# Fitting a nanobody to a Pseudonocardia carrier domain

A surface that mixes oily and polar groups poses an awkward problem: a binder has to cover the hydrocarbon without stranding charges or hydroxyls away from water. The site considered here, on a carrier domain-containing protein from Pseudonocardia sp. MH-G8, scattered aliphatic and aromatic side chains among serines, glutamates and an arginine, across both helices and loops. All structures and binding effects described here were computed, and none was measured.

Target sequence: MIRRPVSEVTPVPDVHDQTLRHEDVVERLREFLVDRVIKDPGAEVDARTPLLEWGILTSLSISELIAYIRSDFGLFVPPEAVFGANFKDLGAISALVVSLQADPAARV

Starting nanobody: DVQLVESGGGSVQAGGSLRLSCAASGRSFSTPVAAWFRQAPGKEREFVVAILQIVGDTSYADSVKGRFTISVDNAKDTVYLQMNSLKPEDTAVYYCAALLQLDYGNKPGEYWGLGTQVTVSS

Predicted structure:
Amino acid sequence: MIRRPVSEVTPVPDVHDQTLRHEDVVERLREFLVDRVIKDPGAEVDARTPLLEWGILTSLSISELIAYIRSDFGLFVPPEAVFGANFKDLGAISALVVSLQADPAARV
Amino acid sequence: DVQLVESGGGSVQAGGSLRLSCAASGRSFSTPVAAWFRQAPGKEREFVVAILQIVGDTSYADSVKGRFTISVDNAKDTVYLQMNSLKPEDTAVYYCAALLQLDYGNKPGEYWGLGTQVTVSS
């Protein structure tokens, strides 16, 4: 019986074993966006959907999303981080969330 | 085209107070994030404070914590910066910014004022 390697890289355990990985953050943000912002269960949104350019995010929905990040992830989003490059799509928002998970000042 | 306009700058002795105001010329000042930055002569522009207008969350630079307070008056569409216990090191041109302006039919973007001079003499 030939043993096959299924992974060439064994993930090193992160110091964030209580933190979510990028893909898991994207999925939670996508569910929130579809359910609470777009309010259309048939909406197709992925990590690269242009949320700002297509008008999916507004001032109100950005504020709701930031409140969701606080309540669901326990993270304070610094107001100075709320700019276009960070909020253009779910991939960018997730990268911001992942970076905040590593910042003790962001934990609430 | 939106133009942010700062006012309230001037000269004051150390330990004094000033209040800066920022409003949009010709239309409502509607942004999720309002901020103040400053630039002293020969230095790069630096962050002072920002506020998420609807939520009210704030972030202050360490150098101004406890002395400066940002606030928003939604009835006047005006953002304020209250500056107390001013130091000569606070001397700078102060800029108001809307870090993520959203409007129907417009591209998202940053909007900046032309700045107001604050001078603190020892």
């Amino acid at each position: 019986m030939i043993r096959r390697p299924v992974s060439e890289v064994t993930p090193v355990p992160d110091v964030h074993d209580q933190t979510l990985r990028h893909e898991d953050v994207v999925e939670r943000l996508r569910e929130f966006l579809v359910d609470r912002v777009i309010k259309d269960p048939g909406a197709e949104v992925d990590a690269r959907t242009p949320l700002l350019e297509w008008g999916i995010l507004t001032s109100l929905s950005i504020s709701e999303l930031i409140a969701y990040i606080r309540s669901d992830f326990g993270l304070f989003v610094p107001p100075e981080a709320v700019f276009g490059a960070n909020f253009k799509d779910l991939g960018a928002i997730s990268a911001l969330v992942v970076s905040l998970q590593a910042d003790p000042a962001a934990r609430v | 085209d939106v133009q942010l306009v700062e006012s309230g700058g001037g000269s004051v002795q150390a330990g004094g107070s000033l209040r800066l105001s920022c409003a949009a010329s010709g239309r409502s000042f509607s942004t999720p994030v309002a901020a103040w930055f400053r630039q002293a002569p020969g230095k790069e522009r630096e962050f002072v404070v920002a506020i998420l207008q609807i939520v009210g969350d704030t972030s202050y630079a360490d150098s101004v914590k406890g002395r400066f307070t940002i606030s928003v008056d939604n009835a006047k569409d005006t953002v304020y910066l209250q500056m107390n216990s001013l130091k000569p090191e606070d001397t700078a041109v102060y800029y108001c910014a809307a870090l993520l302006q959203l409007d129907y039919g417009n591209k998202p973007g940053e909007y900046w004022g032309l700045g107001t001079q604050v001078t603190v003499s020892s």

Numbering runs sequentially along each chain and follows no antibody scheme. The chains share labels such as L52 and S59, so target residues are always marked as such; all others are the binder's.

The starting design, the first incumbent, gripped target I66, P79 and V82 through L52 in CDR2, while binder S59 hydrogen-bonded to target E80. V33 in CDR1 met target P79 and V82, and L100 in CDR3 rested on target F83.

## Round 1: Q53L, D57Y, K107L

It was through Q53L, D57Y and K107L that the binder was modified, and its predicted affinity fell sharply. In CDR2, Y57 kept the aspartate's contact with target F76 and added target P79. Positions 53 and 107 made no stable contact before or after. The binder shifted toward target F83 and L52 lost target I66, so the new leucines may have added hydrocarbon with nothing to cover.

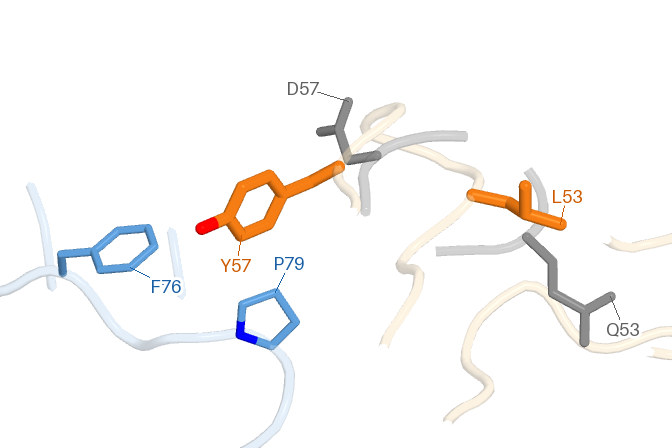
D57Y and Q53L near target F76 and P79, with the old binder laid onto the new pose, old side chains gray, new ones orange and target residues blue. Throughout, dashed lines are the polar contacts of just the one model drawn; the description keeps to bonds found in a majority of the models.

## Round 2: L52Y, S59Y, L99Y

Introducing L52Y, S59Y and L99Y gave a steep decline in predicted binding. Y52 retained the leucine's partners and hydrogen-bonded to the backbone of target V77 and P78. In CDR3, position 99 left target E80 for target L52, I62, V82 and F83. However, Y59 lost the hydrogen bond to target E80 and the pose shifted, suggesting that the added rings were accommodated at a cost.

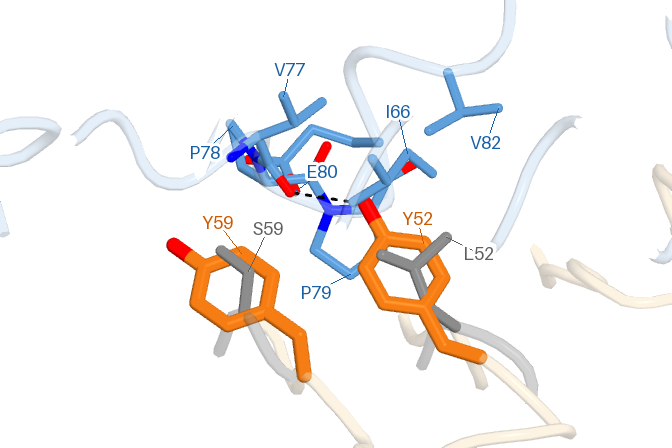
L52Y and S59Y beside target I66, V77, P78, P79, E80 and V82.

## Round 3: D57Y, L100F, P108V

D57Y, L100F and P108V seemed to diminish predicted affinity greatly. Y57 lay against target I66 as well as F76. In CDR3, F100 gave up target F83 and only grazed target S59, while position 108 traded target L52 for target T58. Other residues took over target F83 as the pose moved, but apparently did not make up for the lost packing.

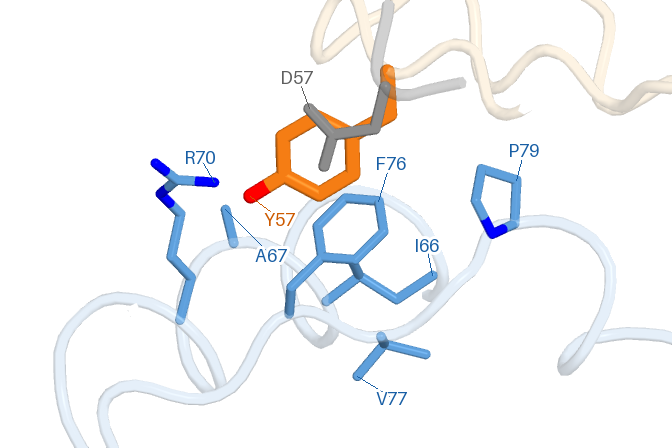
D57Y among target I66, R70, F76 and P79.

## Round 4: V33I, L52F, S59V

With V33I, L52F and S59V, the binder's predicted affinity dropped steeply. The variant could not be placed reliably, so its contacts were unknown. All three original residues had touched target P79. Enlarging two of them and removing the hydroxyl that bonded to target E80 may have spoiled a close fit.

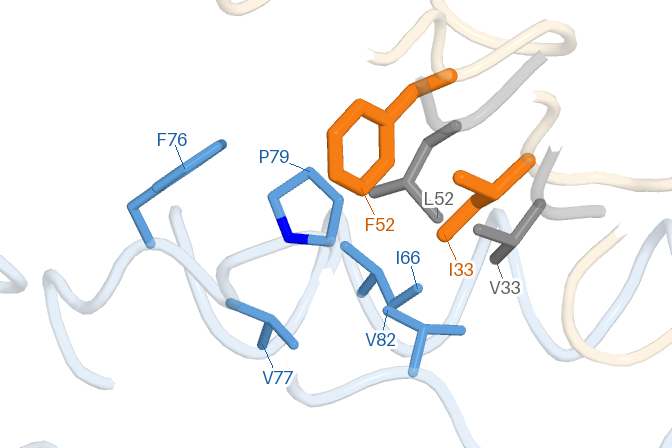
L52F and V33I with target I66, P79 and V82.

## Round 5: V55L, D57Y, L99V

Introducing V55L, D57Y and L99V gave an improvement in predicted binding, and all three were carried into a new incumbent. In CDR2, the longer L55 reached target I66 as well as S63, and Y57 covered target F76 and P79. Position 99 moved from the charged target E80 to target I62, a more natural partner for hydrocarbon. The pose shifted, bringing V33 and A35 onto target F83 in place of L100. D57Y had also appeared in two losing sets, so the gain could be credited only to the combination.

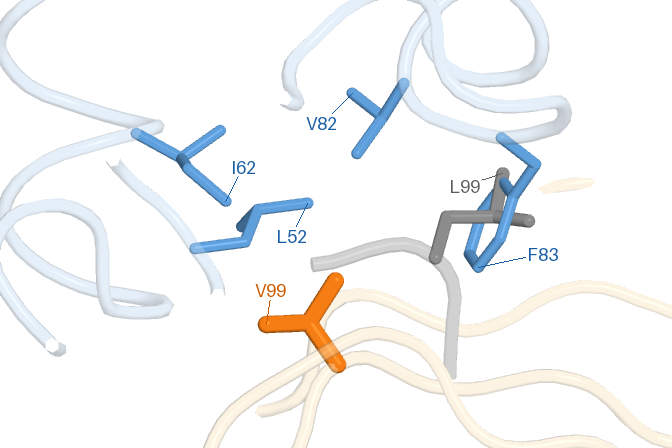
L99V near target L52, I62, V82 and F83, with the old binder laid onto the new pose.

## Round 6: L52P, Y57F, S59L

L52P, Y57F and S59L seemed to weaken predicted affinity severely, and no dependable pose emerged. Proline could have distorted CDR2 where leucine had covered target I66 and P79, and L59 had no hydroxyl to offer target E80. Their effects could not be separated from that of F57.

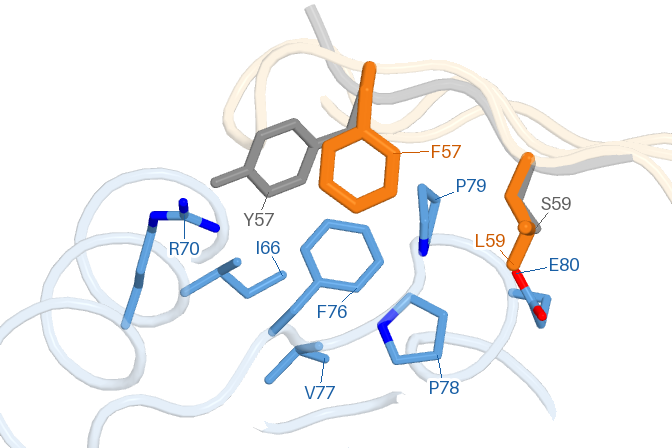
Y57F and S59L near target F76, P79 and E80, with the variant laid onto the earlier design's pose.

## Round 7: T31D, A50T, A97P

It was through T31D, A50T and A97P that the incumbent was altered, and its predicted affinity fell a long way. Position 31 in CDR1 still only brushed target S59. T50 in CDR2 stayed on target P79 and E80, adding a hydrogen bond to the latter's backbone. But position 97 lost target F83, as did V33 and A35 in the shifted pose, and uncovering that ring probably outweighed the new bond.

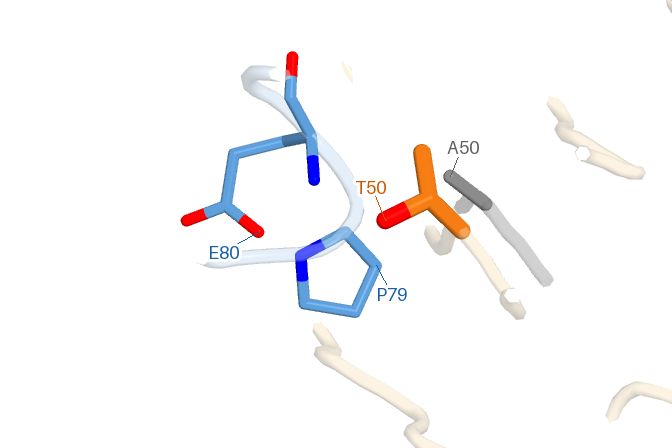
A50T beside target P79 and E80.

## Round 8: Y57I, S59T, G109E

Introducing Y57I, S59T and G109E brought a large decline in predicted binding. I57 kept target F76 and P79, whereas E109 in CDR3 lost the glycine's faint touch on target L52. T59 retained a hydroxyl yet no longer hydrogen-bonded to target E80, suggesting that this bond depended on side-chain shape as well as chemistry.

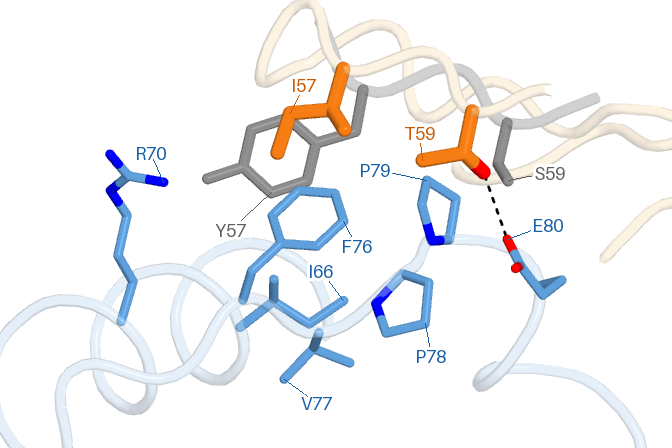
Y57I and S59T near target F76, P78, P79 and E80.

## Round 9: I54A, Y57E, P108L

I54A, Y57E and P108L seemed to diminish predicted affinity substantially. Position 108 went from touching target G55 to packing against target L52, L57, T58 and I62. In CDR2, however, A54 lost target L60 and scarcely reached target S63, and E57 exchanged target F76 and P79 for a salt bridge with target R70. An ion pair competing with water may have been poor payment for that nonpolar cover.

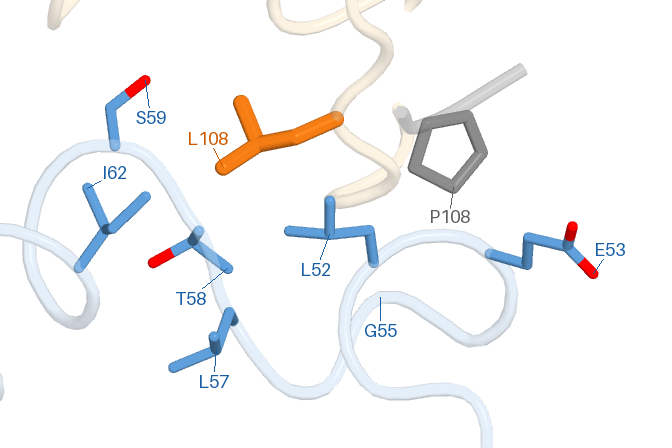
P108L among target L52, G55, L57, T58 and I62.

## Round 10: T31L, V33D, S59K

With T31L, V33D and S59K, predicted affinity fell heavily. The binder adopted a different pose, in which D33 hydrogen-bonded to target S59 and left target V82 and F83, both poor partners for a carboxylate. L31 made no lasting contact. Despite its complementary charge, K59 abandoned target E80 and merely grazed target E53.

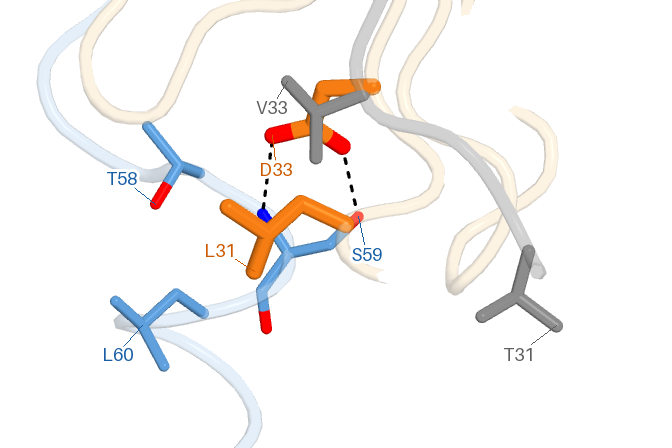
V33D and T31L near target T58, S59 and L60, with the old binder laid onto the new pose.

## Round 11: V33W, I51F, A98S

Introducing V33W, I51F and A98S produced a steep decline in predicted binding, with no trustworthy placement on the target. I51 and A98 had only skimmed target P79 and F83, respectively. V33 had sat against target S59, V82 and F83, so crowding by tryptophan was a plausible, though untested, cause.

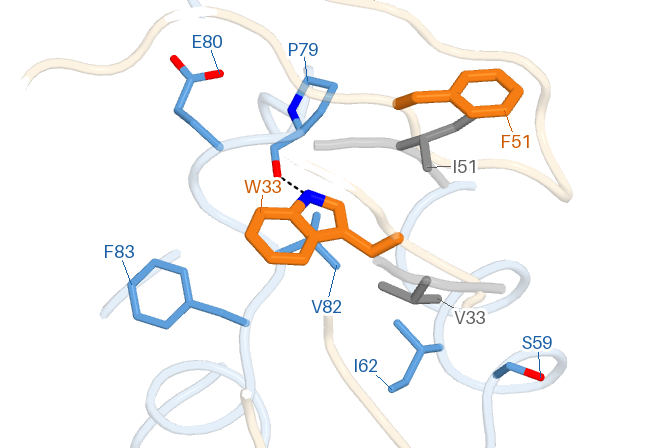
V33W and I51F with target S59, P79, V82 and F83.

## Round 12: A50L, L55R, A98F

A50L, L55R and A98F seemed to reduce predicted affinity greatly. L50 kept the alanine's partners, target P79 and E80, and F98 remained marginal at target F83. R55 lost target S63 and I66, while L52 came away from target I66 and P79. Extra bulk at 50 and charge at 55 may together have loosened the hold of CDR2.

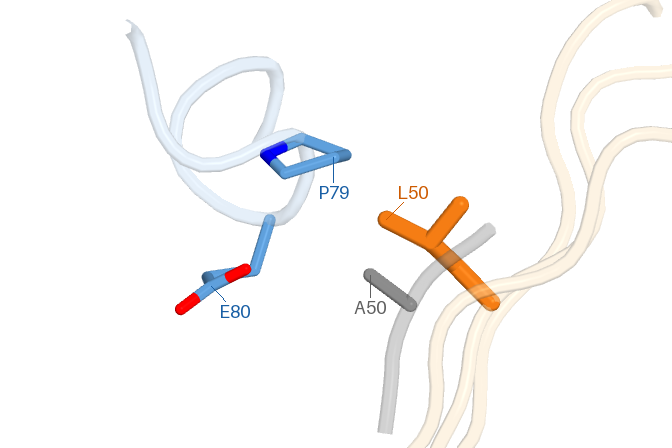
A50L against target P79 and E80.

## Round 13: A50F, L52N, A97L

It was through A50F, L52N and A97L that the binder was next modified, and its predicted affinity dropped sharply. No credible pose was found. The alanines had fitted against target P79, E80 and F83, perhaps with little room to spare, and asparagine put a polar amide where leucine had covered target I66 and P79.

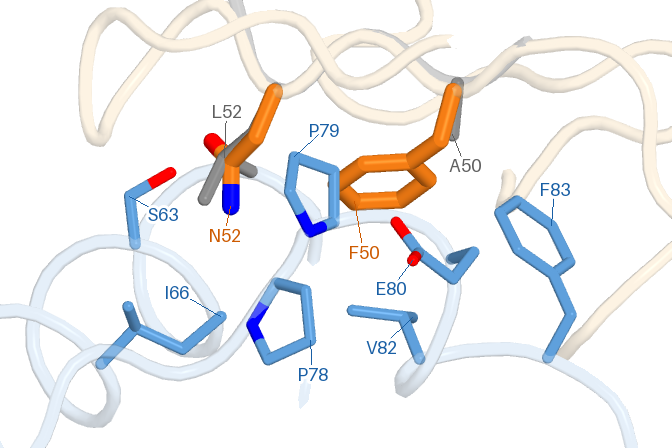
L52N and A50F near target I66, P79 and E80, with the variant laid onto the earlier design's pose.

## Round 14: P32A, T58I, P108L

Introducing P32A, T58I and P108L gave an improvement in predicted binding, and this variant became the incumbent. In CDR1, A32 met target S59, which the proline had not held, and S30 gained a hydrogen bond to it. I58 in CDR2 stayed peripheral. L108 left target G55 to spread across target L52, L57, T58, S59 and I62, a largely aliphatic patch suited to leucine. Similar packing had not rescued round 9, so its value probably depended on keeping the CDR2 contacts as well.

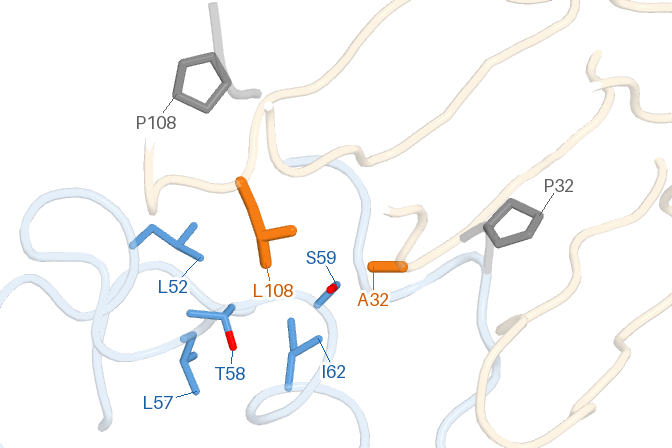
P108L and P32A with target L52, L57, T58, S59 and I62, the old binder laid onto the new pose.

## Round 15: T31L, L55S, N106F

T31L, L55S and N106F seemed to diminish predicted affinity severely. F106 in CDR3 found target W54 and G55, which the asparagine had not held firmly, and position 31 stayed marginal. S55 lost the leucine's packing on target S63 and A67. Hydrogen bonds from S30 and Q101 to target S59 also disappeared, so the new peripheral contact apparently could not offset these losses.

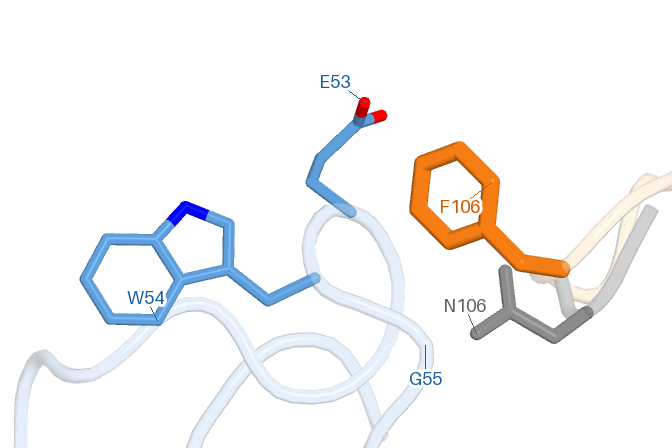
N106F beside target E53, W54 and G55.

## Round 16: I54L, L100V, L102N

With I54L, L100V and L102N, predicted affinity held steady, and the incumbent was retained. L54 kept target S63 but not target L60. CDR3 positions 100 and 102 had no stable target contact before or after, which probably explained their tolerance.

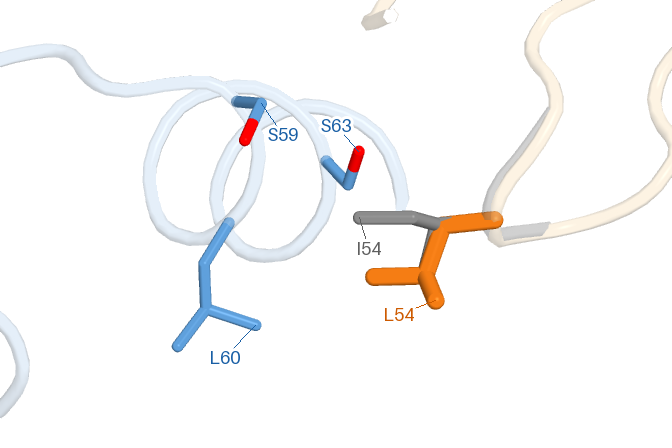
I54L near target S59, L60 and S63.

## Round 17: L52G, I58D, A97G

Introducing L52G, I58D and A97G led to a large decline in predicted binding. G52 lost target I66 and hardly reached target P79, while D58 stayed peripheral. G97 retained only a trace of contact with target F83, and framework F37 lost that ring too. The glycines probably left gaps and made the backbone more flexible.

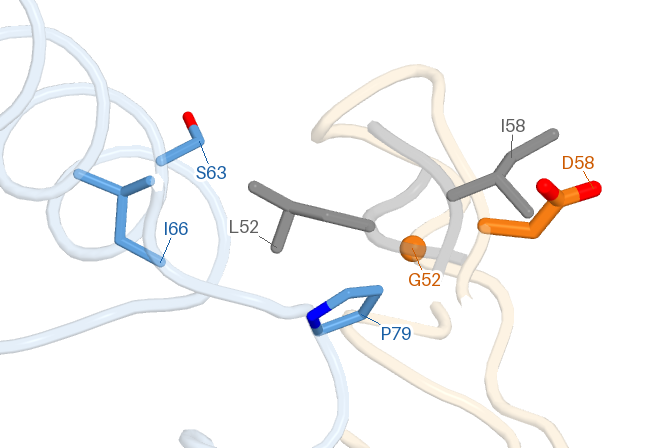
L52G and I58D near target S63, I66 and P79.

## Round 18: S30T, Q101E, K107L

S30T, Q101E and K107L seemed to leave predicted affinity intact, and none was adopted. T30 lost the hydrogen bond to target S59, and L107 loosened the lysine's contact with target E53. E101 preserved the glutamine's bonds to both the side chain and backbone of target S59, and L55 regained target I66, which may have cushioned those losses.

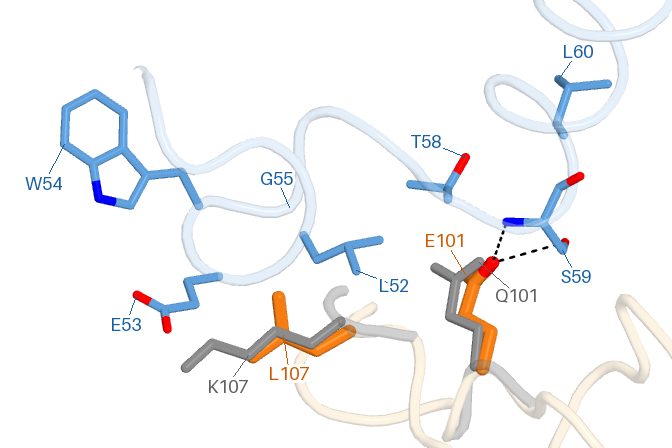
Q101E and K107L near target E53, T58 and S59.

## Round 19: T31I, Y57F, N106S

It was through T31I, Y57F and N106S that the binder was modified, and its predicted affinity held about level, leaving the incumbent in place. F57 matched the tyrosine's packing on target I66, R70 and F76, suggesting that the hydroxyl was dispensable. Positions 31 and 106 had little or no contact in either form.

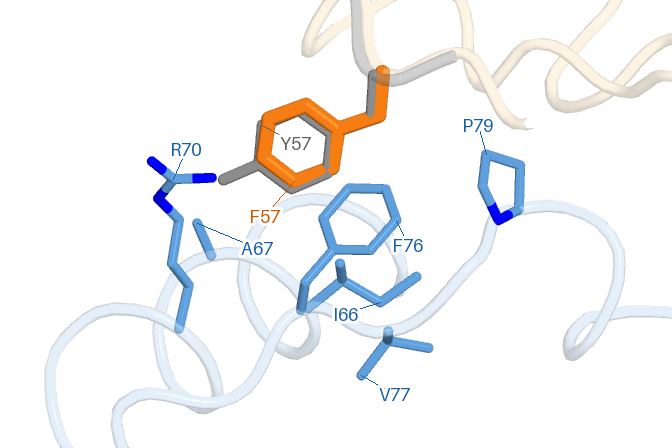
Y57F among target I66, R70 and F76.

## The resulting design

The best design came from round 14 and carried P32A, V55L, D57Y, T58I, L99V and P108L. It was predicted to bind far better than the start, with a confidently modelled interface.

Final nanobody: DVQLVESGGGSVQAGGSLRLSCAASGRSFSTAVAAWFRQAPGKEREFVVAILQILGYISYADSVKGRFTISVDNAKDTVYLQMNSLKPEDTAVYYCAAVLQLDYGNKLGEYWGLGTQVTVSS

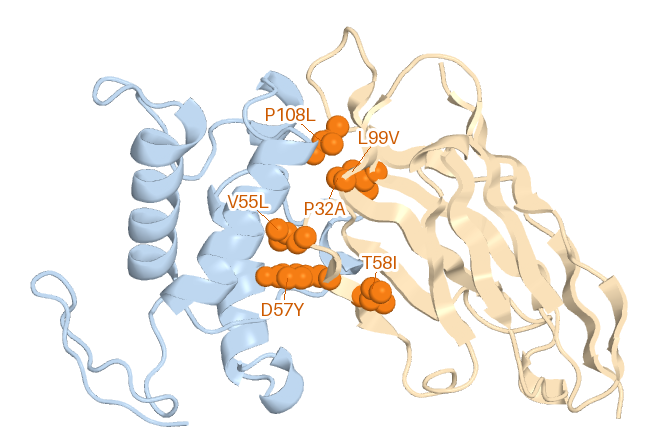
The whole final complex, with the target pale blue, the binder pale orange and side chains that differ from the start as orange spheres.

## What this target wants

The predictions favored close nonpolar cover around target P79, V82 and F83, supplied by compact V33, A35, A50, A97 and V99 together with framework F37. They also favored leucine at 52 against target I66 and P79, and aliphatic side chains at 54 and 55 along target L60, S63 and A67. Position 57 suited tyrosine or phenylalanine beside target F76, and leucine at 108 covered target L52, L57 and I62.

The favored polar contacts were binder S59 to target E80, and glutamine or glutamate at 101 to target S59. Positions 100 and 102, away from the final interface, appeared permissive.

Every set that replaced binder V33, A50, L52, S59 or A97 was predicted to bind far worse, although no replacement was tested alone. The predictions therefore argued against bulk, charge or gaps in that core, and against giving up established packing for an extra hydrogen bond or salt bridge.